The target is a bacterial Smr domain-containing protein, and the binder is a nanobody. The site on the target combines helical surface with neighboring loops and offers a mix of aromatic, aliphatic and polar side chains.

Target sequence: MMQIDLHGYHPAEIVFNGTLAKILQQAWEMGEDKLTLIHGHGRNRGISPGFVNTNTGYFGLCIRQALRHDQSLRQWIKYTTLDCWNMGSTSIKLKANPAPTRKKFDCL

Starting nanobody sequence: EVQLVESGGGLVQAGGSLRLFCAASGFTSDNYFSAWLRQAPGKRREWVALIVPDGTTFYADSVKDRFTISRDNAKNTVSLQMNSLKPEDTAIYFCARLDSLVGTLWGQGTQVTVSS

The predicted pose of the binder on its target:
Amino acid sequence: MMQIDLHGYHPAEIVFNGTLAKILQQAWEMGEDKLTLIHGHGRNRGISPGFVNTNTGYFGLCIRQALRHDQSLRQWIKYTTLDCWNMGSTSIKLKANPAPTRKKFDCL
Amino acid sequence: EVQLVESGGGLVQAGGSLRLFCAASGFTSDNYFSAWLRQAPGKRREWVALIVPDGTTFYADSVKDRFTISRDNAKNTVSLQMNSLKPEDTAIYFCARLDSLVGTLWGQGTQVTVSS
Repeated sequence: MMQIDLHGYHPAEIVFNGTLAKILQQAWEMGEDKLTLIHGHGRNRGISPGFVNTNTGYFGLCIRQALRHDQSLRQWIKYTTLDCWNMGSTSIKLKANPAPTRKKFDCL
Repeated sequence: EVQLVESGGGLVQAGGSLRLFCAASGFTSDNYFSAWLRQAPGKRREWVALIVPDGTTFYADSVKDRFTISRDNAKNTVSLQMNSLKPEDTAIYFCARLDSLVGTLWGQGTQVTVSS
């Protein structure tokens, strides 16, 4: 089970700078069927009900919103399998890759 | 269709100031994350500033104390005040928004050039 620790990175680096797409792409190329992103659960103030699964901090909400709604990420993920039970992490199922081509995760 | 449009870019002398604006067309929302990013020639795009739904702000170390992100929900705009500009701040600046209803939006970018 692939886990990626995002502590030490800023939300803007991960969500807006193309890094999340690279993470998903490499995990899919490695043939992973599930990916867990560890982002922590910092402060959760002022978040409006329009975001779903508000049991986490701003980093987690930013990641979860991108995974659900950023069309450029859909090519690697199964949208309906987002696991948000943990306040400090988000787990996603990836589309099947019948011919994995990558052996090493190296985009972080 | 909702679009982000940047404005306020241009040429400025080192030590000067500039204010960028990012306006969302098509609808108004108070529930979003917004970021400014920049890309200098030959370099990777890097984040500059972030504002989250409750108004909390974050900055890259390279611009902290010189740049200020703010928003005006009545005008559906986010702005970046850039003070004490350096030639190293020369880049195309992009705004981005992660909105609770419409998802991720990107602007086309605005050029900022800081001359010595």

Residues are numbered sequentially along each chain, not by an antibody convention. Every structure and outcome here comes from computation, and none has been measured in an assay. Each candidate is built on the baseline, the best design up to that point, and compared with it.

## Candidate 1

Asp54 to Leu, Leu98 to Thr and Leu101 to Tyr together make predicted binding weaker. In the baseline, Asp54 in CDR2 hydrogen-bonds to the target's Tyr58, while Leu98 in CDR3 rests against the target's Phe16, Cys62, Gln65 and Ala66. Leu101 has no consistent partner. Losing a hydrogen bond or shortening a well-packed side chain could each be costly, but the variant has no reliable placement and the mutations cannot be separated.

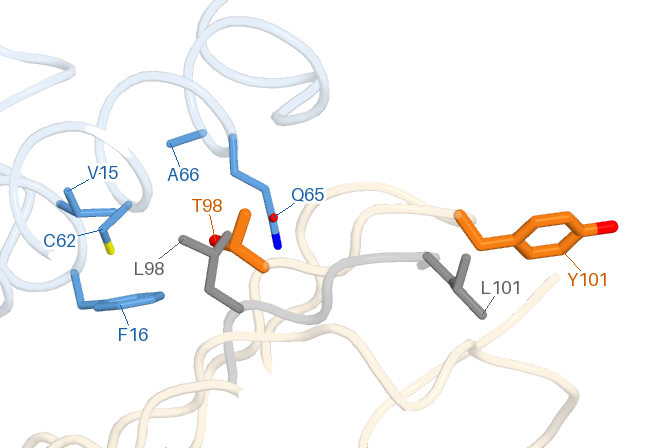
Leu98 to Thr and Leu101 to Tyr near target Phe16, Cys62 and Gln65, with old side chains in gray, new ones in orange and target residues in blue. Only one of the repeated predictions is pictured each time, with dashes for its possible hydrogen bonds; the discussion ignores those that don't recur across predictions.

## Candidate 2

With Val52 to Trp, Asp54 to Thr and Thr104 to Tyr, the modelled interaction is essentially unchanged. Trp52 lies against the target's Tyr58 as valine does, but Thr54 gives up the aspartate's contacts with that ring. In CDR3, Thr104 only grazes the target's Asp70, whereas Tyr104 covers target Val15, Phe16, Ala66 and Asp70 and hydrogen-bonds to the Val15 backbone. Gains and losses may cancel, and the baseline stays.

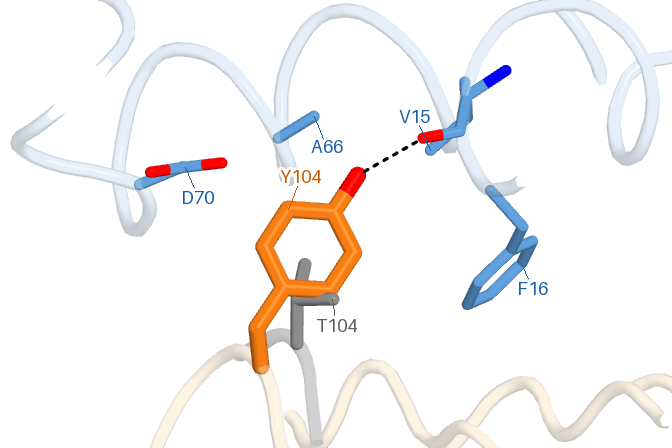
Thr104 to Tyr, with target Val15, Phe16, Ala66 and Asp70.

## Candidate 3

Combining Phe33 to Arg, Asp54 to Ile and Phe58 to Tyr is computed to be highly unfavorable. The binder's Phe33, in CDR1, sits among the target's Phe51, Tyr58, Leu61 and Cys62, and the binder's Phe58 leans on target His10. The variant finds no dependable binding geometry. A charge in the largely nonpolar surroundings of Phe33 is a plausible cause, although Ile54 also removes a hydrogen-bonding side chain.

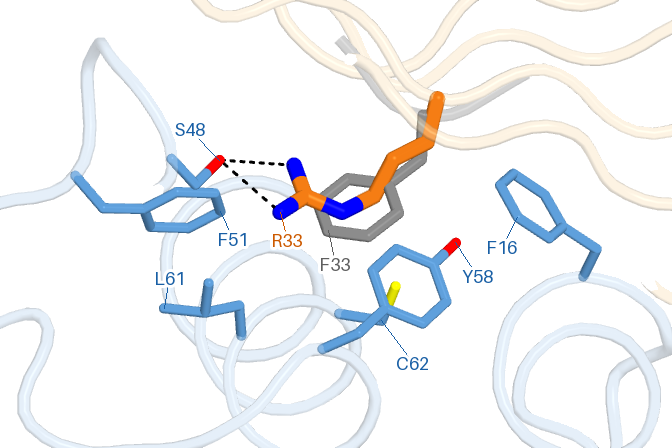
Phe33 to Arg, with target Phe51, Tyr58, Leu61 and Cys62.

## Candidate 4

Val52 to Met leaves predicted binding about where it was. Both side chains pack against the target's Tyr58, and the longer methionine finds no additional partner. This CDR2 position seems to accept nonpolar residues of several sizes without rewarding bulk, so valine stays.

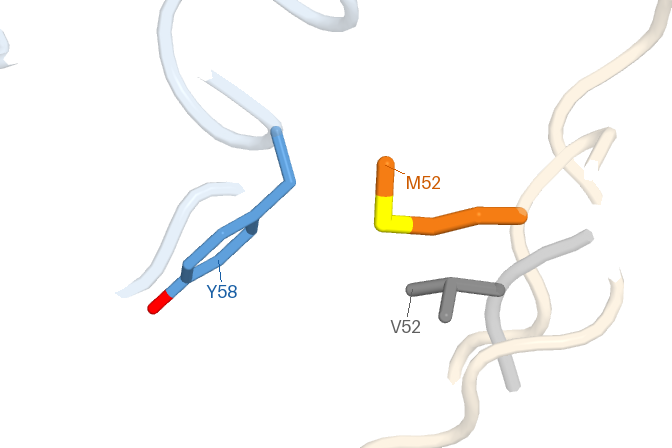
Val52 to Met, beside target Tyr58.

## Candidate 5

The modelled interaction gets weaker with Phe33 to Leu, Pro53 to Ala and Gly103 to Thr. Phe33 and Pro53 both bear on the target's Tyr58 in the baseline, while Gly103 only brushes target His69. The variant's position is too uncertain to read new contacts. Smaller side chains at 33 and 53 may leave gaps around the tyrosine, and replacing a proline and a glycine could also reshape the loops.

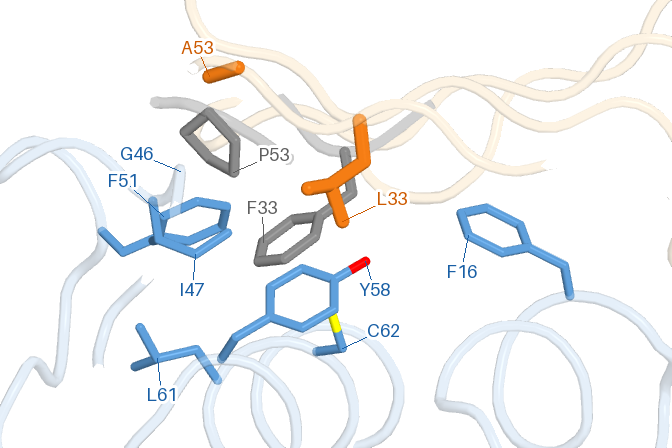
Phe33 to Leu and Pro53 to Ala, with target Phe51, Tyr58, Leu61 and Cys62.

## Candidate 6

On its own, Phe33 to His makes predicted binding much weaker. The phenylalanine's fit among target Phe51, Tyr58, Leu61 and Cys62 gives way to no well-defined complex. Histidine keeps a flat ring, but a smaller and more polar one. Taken with the arginine and leucine candidates, this suggests that the pocket needs a side chain that is both large and hydrophobic.

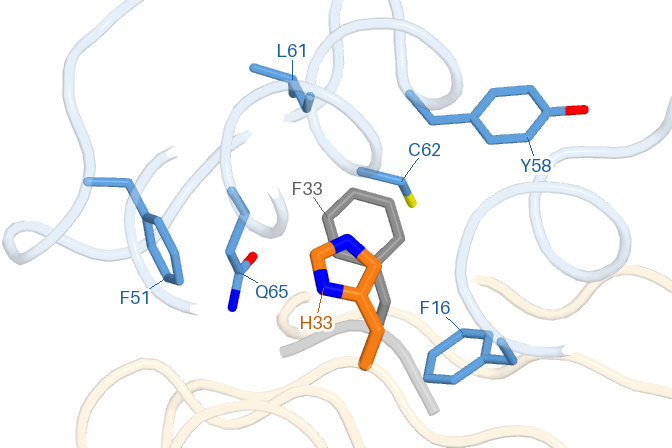
Phe33 to His, with target Phe16, Phe51, Tyr58 and Leu61.

## Candidate 7

Phe58 to Tyr, in the binder's CDR2, is computed to be roughly neutral. Either ring lies against the target's His10, and the added hydroxyl gains no hydrogen bond. Nearby, the binder's Leu50 trades its contact with target His10 for one with Phe16. The mutation is not kept, but its neutrality points toward the other two mutations as the trouble in candidate 3.

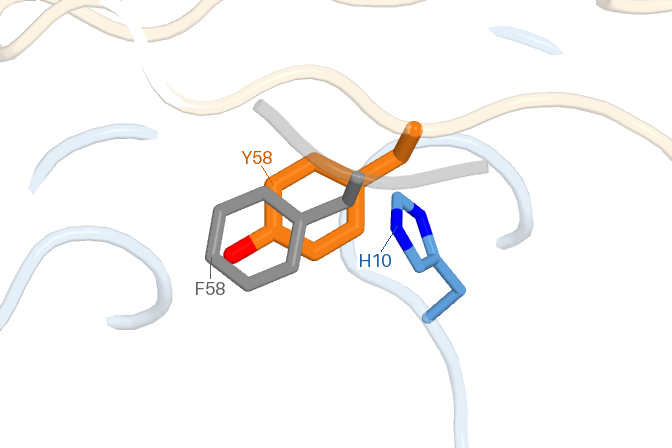
Phe58 to Tyr on the binder, beside target His10.

## Candidate 8

Changing Tyr32 to His makes no clear difference to predicted binding. This CDR1 tyrosine has no regular target contact, and histidine only just reaches target Phe51. Elsewhere, the binder's Asn31 gains a hydrogen bond to the backbone of target Pro49 and its Trp47 engages target Asn17, while its Leu50 leaves target His10. These shifts bring no net benefit, and Tyr32 remains.

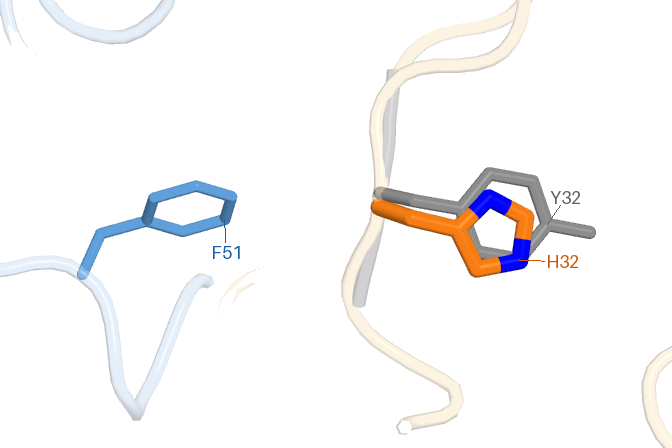
Tyr32 to His, near target Phe51.

## Candidate 9

Pairing Phe33 to Leu with Leu98 to Phe makes the modelled interaction much weaker. In the baseline these residues fill adjacent patches that share the target's Cys62. Swapping them preserves the overall composition, yet no convincing arrangement of the complex emerges. Each patch probably needs a particular shape, although the pair does not show which mutation costs more.

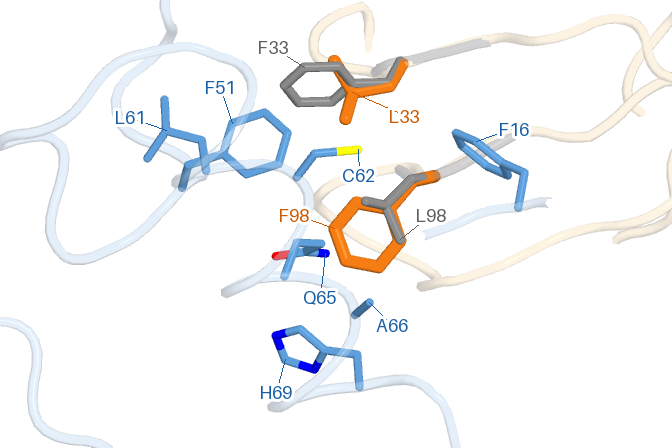
Leu98 to Phe and Phe33 to Leu, laid onto the earlier design's pose, with target Phe16, Phe51, Cys62 and Gln65.

## Candidate 10

Leu98 to Phe alone is computed to be strongly unfavorable. Leucine nestles among target Phe16, Cys62, Gln65 and Ala66, whereas the phenylalanine variant cannot be placed with confidence. A broad, rigid ring is likely too much for this space. Since the threonine candidate also loses ground, albeit alongside other mutations, leucine looks close to the size the patch prefers.

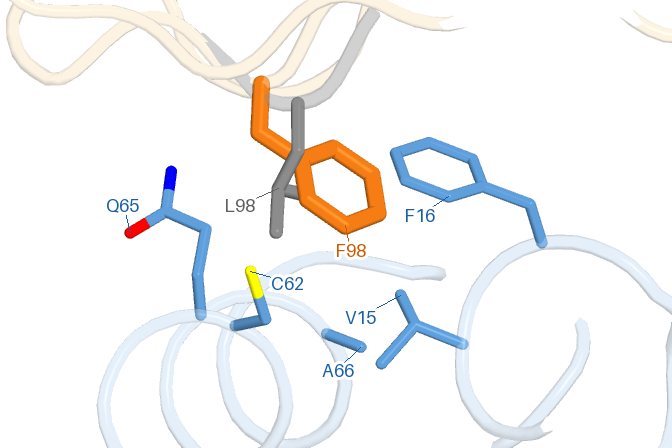
Leu98 to Phe, with target Phe16, Cys62, Gln65 and Ala66.

## Candidate 11

With Phe58 to Ser and Leu101 to Thr, predicted binding is stronger. The binder's Ser58 keeps contact with target His10 and adds a hydrogen bond that neither phenylalanine nor tyrosine makes, perhaps because its hydroxyl sits at a suitable distance from the imidazole. Thr101 lightly touches target Gln65, and the neighboring Ser100 gains a backbone hydrogen bond to that glutamine. Either mutation could be responsible, and both enter the baseline.

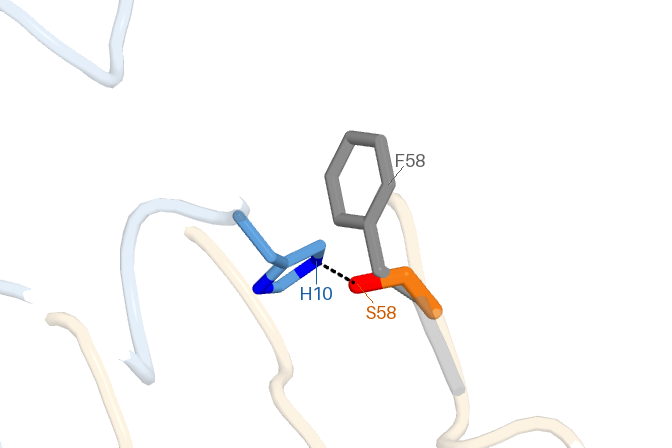
Phe58 to Ser on the binder, beside target His10.

## Candidate 12

Asn31 to Phe together with Ala35 to Met leaves predicted binding far weaker. In the current baseline, Asn31 hydrogen-bonds to the backbone of target Pro49 and touches Phe51, while Ala35 lies against target Phe16. The variant has no trustworthy pose. Phenylalanine cannot make that side-chain hydrogen bond, and methionine may crowd a spot where a methyl group already reaches the target.

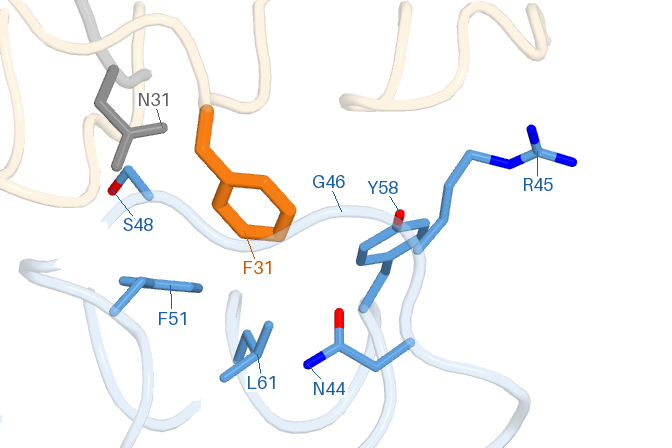
Asn31 to Phe, with target Ser48, Phe51 and Tyr58.

## Candidate 13

The modelled interaction gets stronger with Asn31 to Ser. Serine retains the hydrogen bond to the backbone of target Pro49 and the contact with Phe51, and now packs against Pro49 as well. A shorter polar side chain may let CDR1 settle closer to this target loop. Ser31 is carried forward.

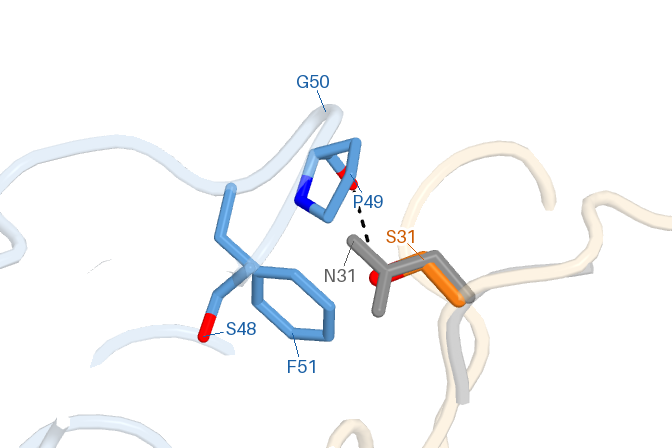
Asn31 to Ser, with target Ser48, Pro49, Gly50 and Phe51.

## Candidate 14

Returning Ser58 to Phe while changing Ser100 to Glu is computed to be very unfavorable. The restored binder ring touches target His10 and Tyr58 but forfeits the hydrogen bond to His10. Ser100 sits snugly against target Gly50 and Phe51 and has a backbone hydrogen bond to Gln65, whereas Glu100 only skims these residues and His69. The binder's Ser31 also loses its hydrogen bond. A long, charged side chain may fit poorly at 100, but its share of the loss is unresolved. Both serines stay.

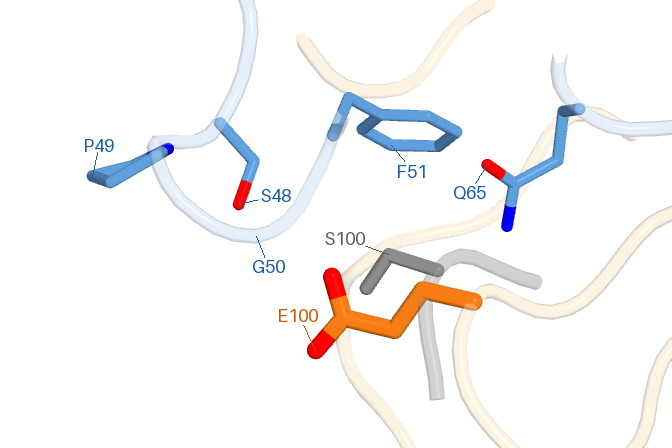
Ser100 to Glu, with target Pro49, Gly50, Phe51 and Gln65.

## Candidate 15

Leu50 to Phe is computed to be favorable. This CDR2 leucine contacts target His10 and Phe16, and phenylalanine keeps both while extending onto Pro11 and Ala12. The ring appears to cover nonpolar surface that leucine leaves open. The gain comes even though the binder's Asp54 loses its hydrogen bond to target Tyr58, which suggests that bond is dispensable. Phe50 joins the baseline.

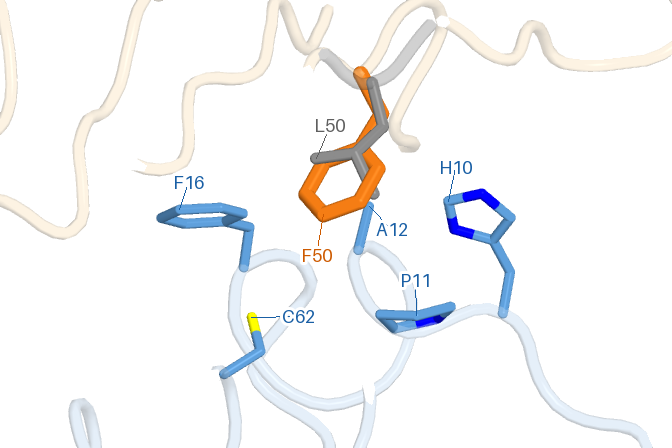
Leu50 to Phe, with target His10, Pro11, Ala12 and Phe16.

## Candidate 16

Three CDR3 mutations, Ser100 to Pro, Val102 to Tyr and Thr104 to Phe, make predicted binding stronger. Pro100 keeps the packing on target Gly50 and Phe51, and its backbone is within hydrogen-bonding reach of target Gln65, Arg68 and His69. Proline may hold the loop in a helpful shape. Position 102 has no lasting contact before or after. Phe104 spreads from the threonine's sole partner, target Asp70, onto Val15, Phe16 and Ala66.

Elsewhere, the binder's Phe33 reaches target Phe16 and its Asp54 gains a backbone hydrogen bond with target Tyr58, while its Trp47 loses one with target Asn17. Tyr104 covers the same patch in candidate 2 without a net gain, so the new ring cannot simply be given the credit. All three mutations are kept.

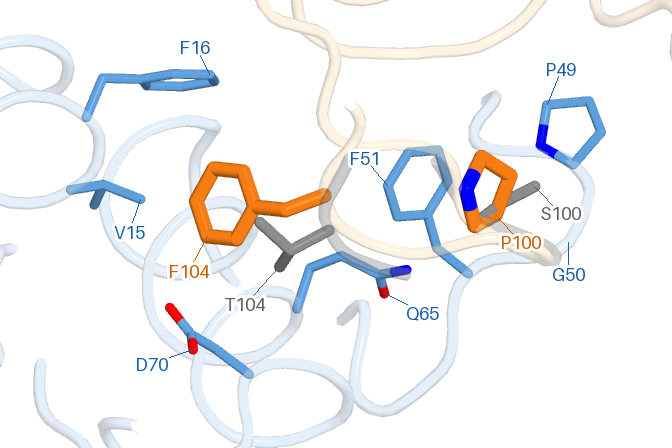
Ser100 to Pro and Thr104 to Phe, with target Val15, Phe16, Phe51, Gln65 and Asp70.

## Candidate 17

After Phe104 to Arg, predicted binding is weaker. Arginine keeps the ring's partners and adds contact with target Leu73, a hydrogen bond to the Val15 backbone and a salt bridge with Asp70. However, the binder's Phe33 and Phe50 both lose contact with target Phe16, and its Pro53 leaves target Phe51. The new polar bonds apparently do not repay the cost of placing a charge on a mostly nonpolar patch and loosening the central packing. Phe104 stays.

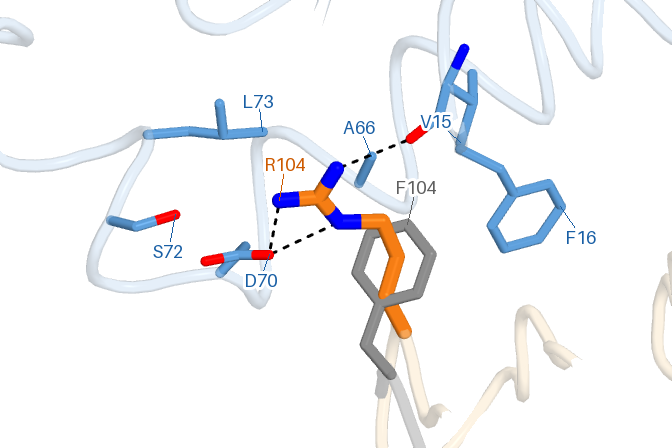
Phe104 to Arg, with target Val15, Phe16, Asp70 and Leu73.

## What the predictions favor

The best design is candidate 16, which carries Ser31, Phe50, Ser58, Pro100, Thr101, Tyr102 and Phe104. Its predicted binding is far stronger than that of the starting nanobody, and its interface is modelled with confidence.

Final sequence: EVQLVESGGGLVQAGGSLRLFCAASGFTSDSYFSAWLRQAPGKRREWVAFIVPDGTTSYADSVKDRFTISRDNAKNTVSLQMNSLKPEDTAIYFCARLDPTYGFLWGQGTQVTVSS

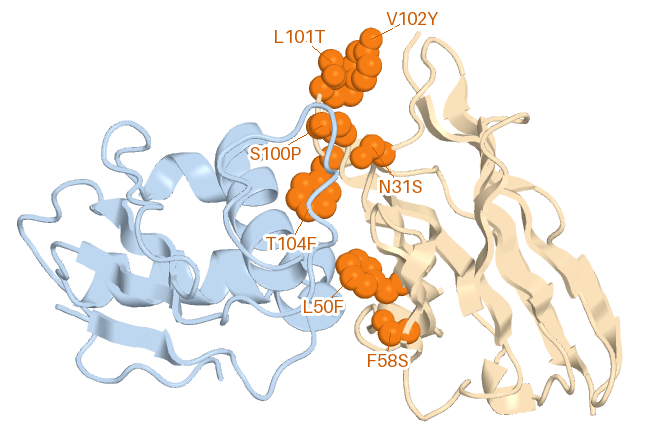
The final complex, with the target in pale blue, the binder in pale orange and side chains that differ from the start as orange spheres.

The predictions favor a closely fitted hydrophobic center around the target's Phe16, which the binder surrounds with Phe33, Ala35, Leu37, Phe50, Ala96, Leu98 and Phe104. Shape appears to matter as much as hydrophobicity. Position 33 is best served by phenylalanine, which also reaches target Phe51, Tyr58, Leu61 and Cys62, and position 98 by leucine. At 50, an aromatic ring outperforms leucine across target His10, Pro11 and Ala12, and at 104 phenylalanine is preferred to arginine.

Around that center, the favored binder side chains are compact: serine at 31 against the target's Pro49 loop and, with evidence only from combined mutations, serine at 58 for target His10 and proline at 100 near target Gly50 and Phe51. Positions 32 and 52 tolerate the substitutions tried without benefiting from them.

The predictions argue against a smaller or polar residue at 33, a ring at 98 and arginine at 104, even with a salt bridge on offer. More tentatively, they discourage added bulk at 31 or 35 and glutamate at 100. New polar contacts look worthwhile only when the packing around the target's Phe16 is preserved.